Mutating an antibody Fv against a DUF2188 domain-containing protein

The target was a DUF2188 domain-containing protein: MGKNQHVTPHKDGGWQVKGENNLRATVRTSTQAEAIERAREIARRQESELFIHGKNGRIRERDSYGNDPYPPKG

The starting Fv, numbered sequentially along each chain, was: VH: EVQLVESGGGLVKPGGSLKLSCAASGFTVSNYDMSWVRQSPEKRLEWVATIRRILGLTYYPDSVKGRFTISRDNAKNTLYLQMSSLRSDDTAIYYCTREIQIKQKKGYWGQGTILTVSS VL: DIVVTQSPKFMSTSAGDRVSITCKARQDVYKELNWYQQKPGQSPKLLIYRASRRATGVPDRFTGSGSGTDFTLTISSVQSEDVADYFCQQTLFSKQTFGAGTKLELK

All structures, and all judgments of whether a mutation raised, lowered or preserved binding, were computed rather than measured.

The first variant combined F to T at VH position 27, R to Q at VH position 53 and E to Q at VL position 32. The change was predicted to hurt binding. In CDR-H2, VH R53 had formed salt bridges with target E61 and D63, hydrogen-bonded to the R62 backbone and rested against Y70, whereas glutamine only grazed this patch. VL Q32 kept a hydrogen bond to target R44 but lost the salt bridge. The missing charge pairs probably outweighed the gains, which included a hydrogen bond from VH T27 to the target G74 backbone. The starting design remained the parent.

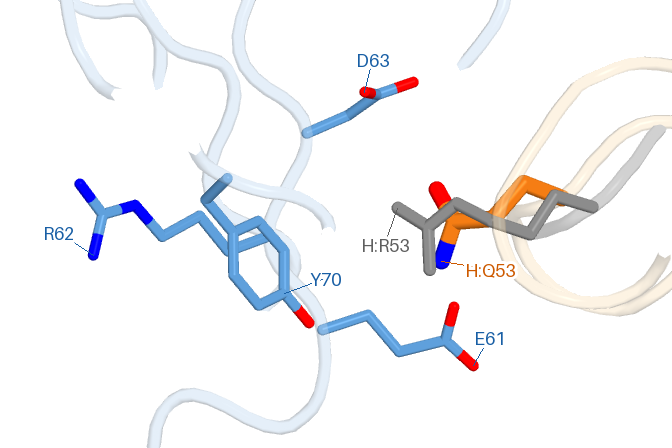
R to Q at VH position 53, with the old side chain gray, the new one orange, and target E61, R62, D63 and Y70 blue. Dashes in these pictures mark polar contacts in a single prediction; some don't hold up in repeat predictions, and the text doesn't count them.

Checked in silico, R to G at VH positions 52 and 53, with L to S at VH position 55, looked like a major downgrade. The variant could not be placed reliably on the target. Losing the VH R53 salt bridges and loosening CDR-H2 with glycines were plausible causes.

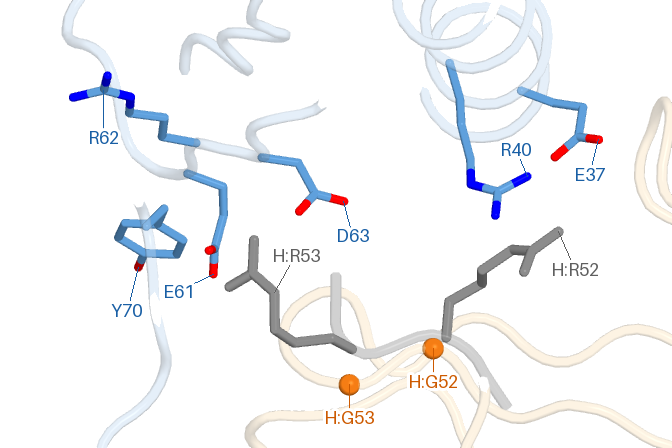
R to G at VH positions 52 and 53, laid onto the parent's pose near target E37, R40, E61 and D63.

Against the parent, F to L at VH position 27 was predicted to be equivalent and was not kept. This CDR-H1 phenylalanine had no lasting contact with the target, and leucine only brushed target G74. A salt bridge appeared between VH R52 and target E37 without evident benefit.

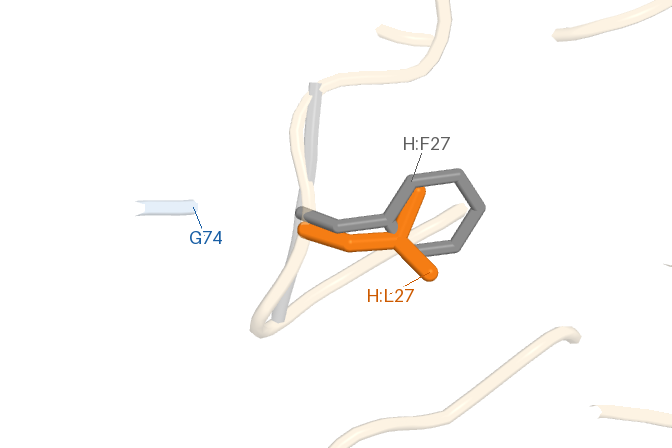
F to L at VH position 27, beside target G74.

The thing to know about N to S at VH position 31 was that it left the predicted binding alone, so the parent stayed. Asparagine's hydrogen bond to the target K73 backbone disappeared. Perhaps in compensation, VH Y32 bonded to the target P72 backbone and VH K103 settled against target G66.

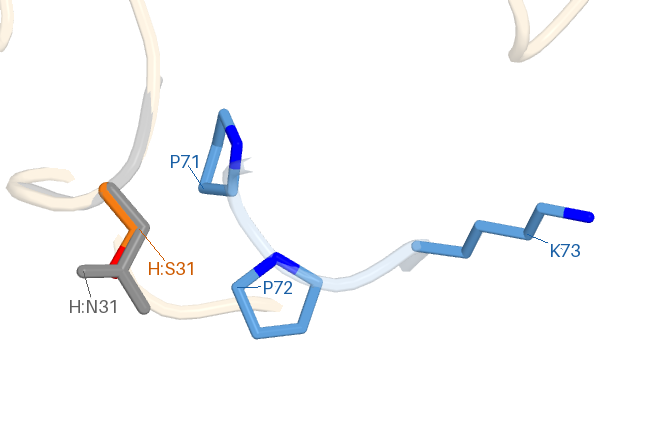
N to S at VH position 31, beside target P71, P72 and K73.

For the variant with VH mutations R to Y at position 53, Y to H at position 59 and K to Q at position 103, the computed affinity declined. VH Y53 still reached target R62, D63 and Y70, but could not form arginine's salt bridges. VH H59 gained a hydrogen bond to target E37, and VH position 103 shifted from target N67 to P69. The lost charge at VH position 53 was a likely cause, though it was not isolated.

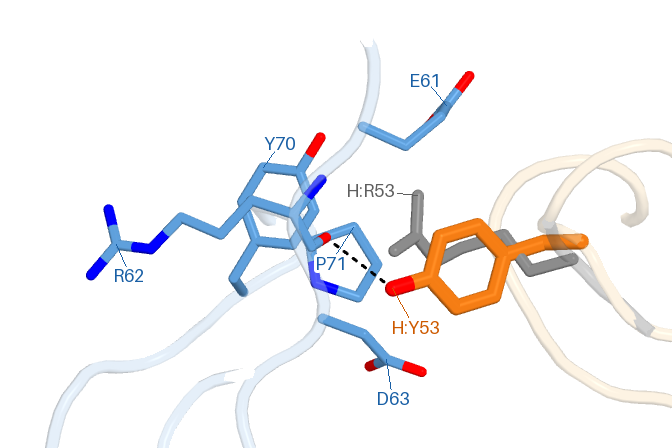
R to Y at VH position 53, beside target E61, R62, D63 and Y70.

According to the prediction, a variant with R to W at VH position 53, Y to V at VL position 30 and F to Y at VL position 93 bound far worse than the parent. The old residues had engaged the target's E61 and D63 patch, R45 and E41, respectively. With no trustworthy model of the new complex, contacts could not show which mutation mattered.

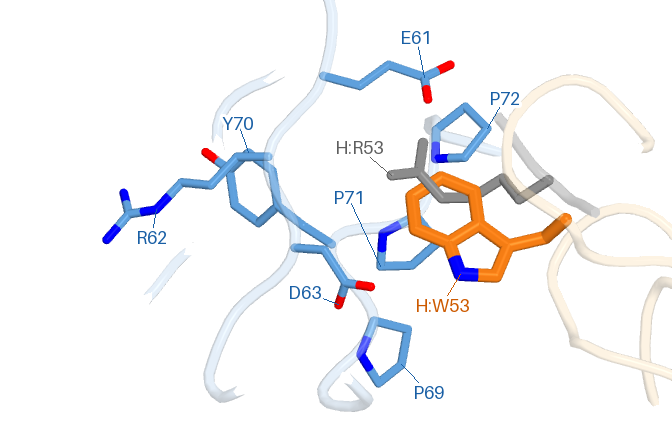
R to W at VH position 53, beside target E61, R62, D63 and Y70.

The R to E mutation at VL position 50 was predicted to hurt binding. This CDR-L2 arginine had paired with target E47 and hydrogen-bonded to the backbone of target R44 and R45. The variant's placement was uncertain, but glutamate could not have donated those hydrogen bonds and would probably have repelled E47.

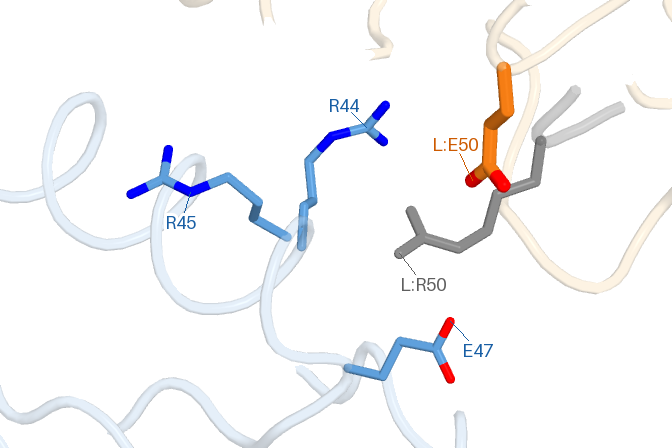
R to E at VL position 50, beside target R44, R45 and E47.

Checked in silico, Y to I at VL position 30 looked like a downgrade. The CDR-L1 tyrosine had both lain against target R45 and hydrogen-bonded to it. Isoleucine kept only the packing, which suggested a cost to taking away a polar partner of R45 without supplying another.

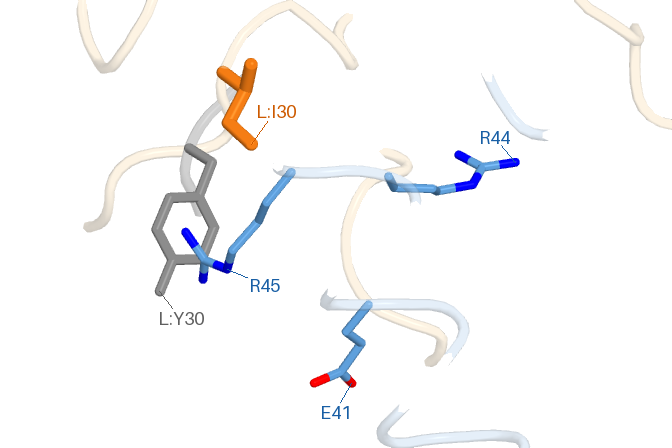
Y to I at VL position 30, beside target E41, R44 and R45.

Against the parent, Y to G at VL position 30 gave stronger predicted binding. Glycine itself scarcely reached target R45, but the VL D28 backbone now hydrogen-bonded to that arginine and VL L92 packed against it. VH Y32 also met target P71. Removing the side chain may have given R45 access to replacement partners, which isoleucine had not done. This variant became the parent.

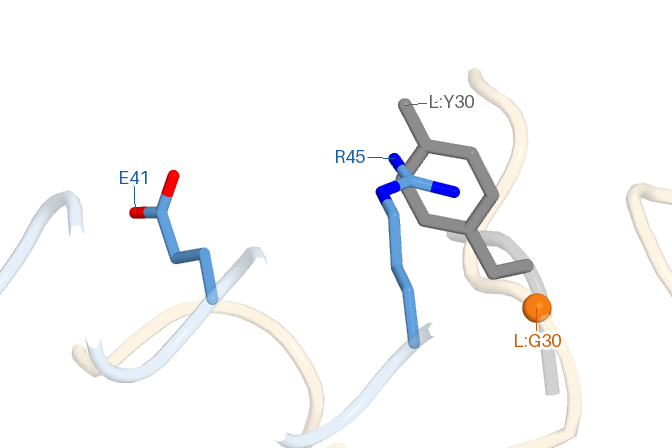
Y to G at VL position 30, beside target E41 and R45.

For R to Y at VH position 52, the computed affinity held steady. Arginine had lain against target R40 despite their like charges, and tyrosine kept the packing while adding a hydrogen bond. New contacts also formed elsewhere with target E37, R44 and E47. These favorable-looking changes did not explain the flat result, and the parent was retained.

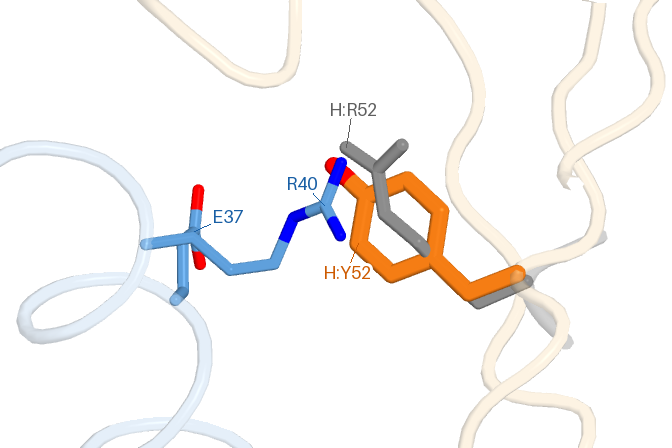
R to Y at VH position 52, beside target E37 and R40.

The VH mutations Y to F at position 32, L to G at position 55 and Q to M at position 101 together left the predicted strength of the interaction about the same. VH F32 lost touch with target P71, VH G55 gave up faint contacts with target Q32 and I36, and VH M101 traded one glancing approach for another. VH R53 left target Y70, while VL R50 gained a bond to the target R45 backbone. The replaced side chains had apparently contributed little, and none of the mutations was carried forward.

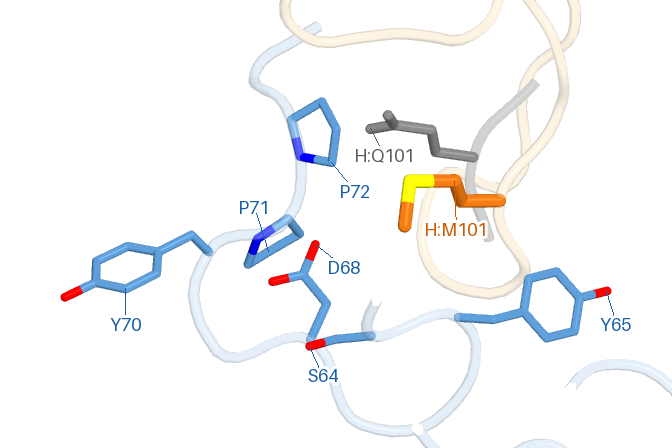
Q to M at VH position 101, beside target S64, Y65, D68, Y70 and P71.

According to the prediction, the variant with VH mutations R to Y at position 52, L to F at position 55 and Q to K at position 101 bound better than the parent. VH Y52 again hydrogen-bonded to target R40. The larger VH F55 packed against target I36, I52 and E61, where leucine had made little contact. In CDR-H3, VH K101 formed a salt bridge with target D63 and a hydrogen bond to the S64 backbone.

There were apparent costs, as VH E99 came near the like-charged target D63 and some packing on target Y70 and P71 was lost. Because VH Y52 alone had been neutral, the gain probably involved F55, K101 or both. All three mutations passed into the new parent.

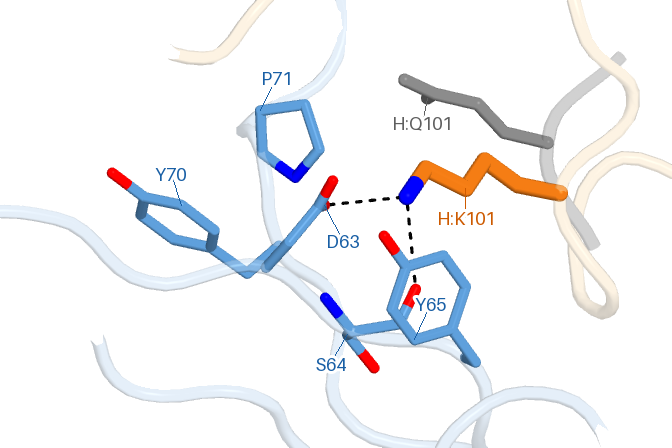
Q to K at VH position 101, beside target D63, S64 and Y65.

The combination of R to K at VH position 53, Y to R at VH position 59 and E to D at VL position 32 was predicted to help binding. VH K53 preserved the links to target E61 and the R62 backbone, and exchanged packing on P71 for packing and a hydrogen bond with Y70. VH R59 formed a salt bridge with target E37, which tyrosine had merely leaned on, and the shorter VL D32 still paired with target R44. VH Y52 also bonded to target E37, and VH I54 reached target I36 and L50. Adding a charge pair while keeping the others may have been the advantage, but no single mutation could be credited. This variant became the parent.

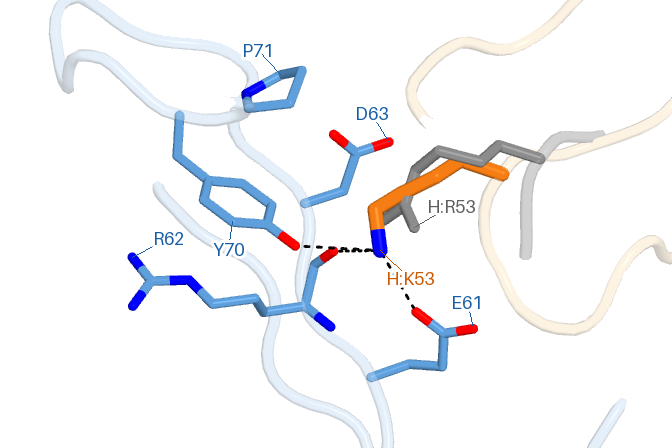
R to K at VH position 53, beside target E61, R62, Y70 and P71.

Checked in silico, the VH mutations K to L at position 53, L to I at position 57 and R to K at position 59 looked like a downgrade. VH L53 simply lay against target D63, without lysine's polar links to E61, R62 and Y70. VH I57 kept target I36 but lost A33, while VH K59 retained the salt bridge with target E37. The pairing of VH D33 with target R40 also disappeared, as did hydrogen bonds from VH Y52 and F55. A hydrophobic residue facing the acidic patch was a likely contributor.

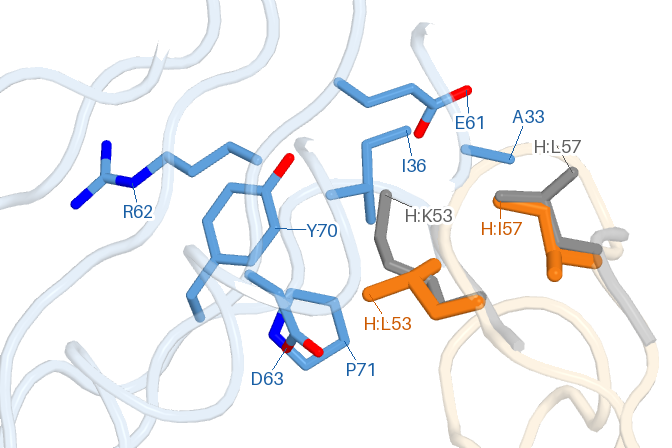
K to L at VH position 53 and L to I at VH position 57, beside target A33, I36, E61, D63 and Y70.

Against the parent, the variant with I to F at VH position 54, K to R at VH position 101 and D to Y at VL position 28 was predicted to be far weaker. VH I54 had nestled among target I36, L50 and I52, while VH K101 and VL D28 had formed salt bridges with target D63 and R45, respectively. No dependable complex emerged, so crowding by phenylalanine and loss of the aspartate's charge remained only possible explanations.

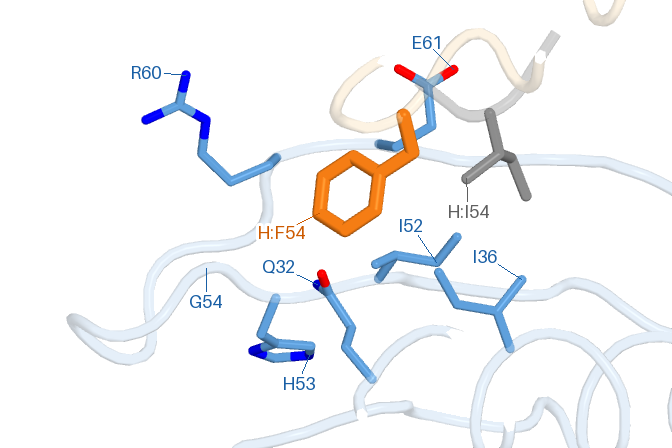
I to F at VH position 54, beside target Q32, I36, I52 and E61.

The best design overall carried VH Y52, K53, F55, R59 and K101 with VL G30 and D32, and was predicted to bind far better than the starting Fv, with a confidently modelled interface.

Its sequence was: VH: EVQLVESGGGLVKPGGSLKLSCAASGFTVSNYDMSWVRQSPEKRLEWVATIYKIFGLTRYPDSVKGRFTISRDNAKNTLYLQMSSLRSDDTAIYYCTREIKIKQKKGYWGQGTILTVSS VL: DIVVTQSPKFMSTSAGDRVSITCKARQDVGKDLNWYQQKPGQSPKLLIYRASRRATGVPDRFTGSGSGTDFTLTISSVQSEDVADYFCQQTLFSKQTFGAGTKLELK

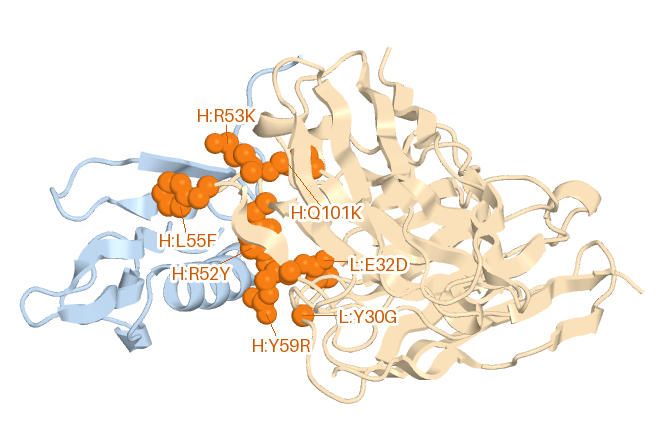
The final complex, with the target pale blue, the binder pale orange and the side chains that differ from the start as orange spheres.

The predictions favored a binder that met this target's charges with opposite ones. On the acidic side, VH K53 faced target E61, VH K101 faced D63, VH R59 faced E37, and VL R50 and R53 faced E47. On the basic side, VH D33, VL D32 and VL D28 paired with target R40, R44 and R45, respectively. Hydrophobic VH I54, F55 and L57 covered the target surface formed by helix residues A33 and I36 and strand residues L50 and I52. VH Y52 lay against target E37 and R40, and VL L92 and F93 against E41. At VL position 30, glycine was preferred, apparently because it let neighboring residues engage target R45.

The predictions argued most directly against glutamate at VL position 50 and isoleucine at VL position 30, each tested alone. They also favored keeping a positive charge at VH position 53, since every variant without it fared worse, although each carried other mutations too. Aromatic residues at VH position 54 and VL position 28 were suspect on the weaker evidence of one shared variant, while the mutations tried in CDR-H1 brought no predicted gain.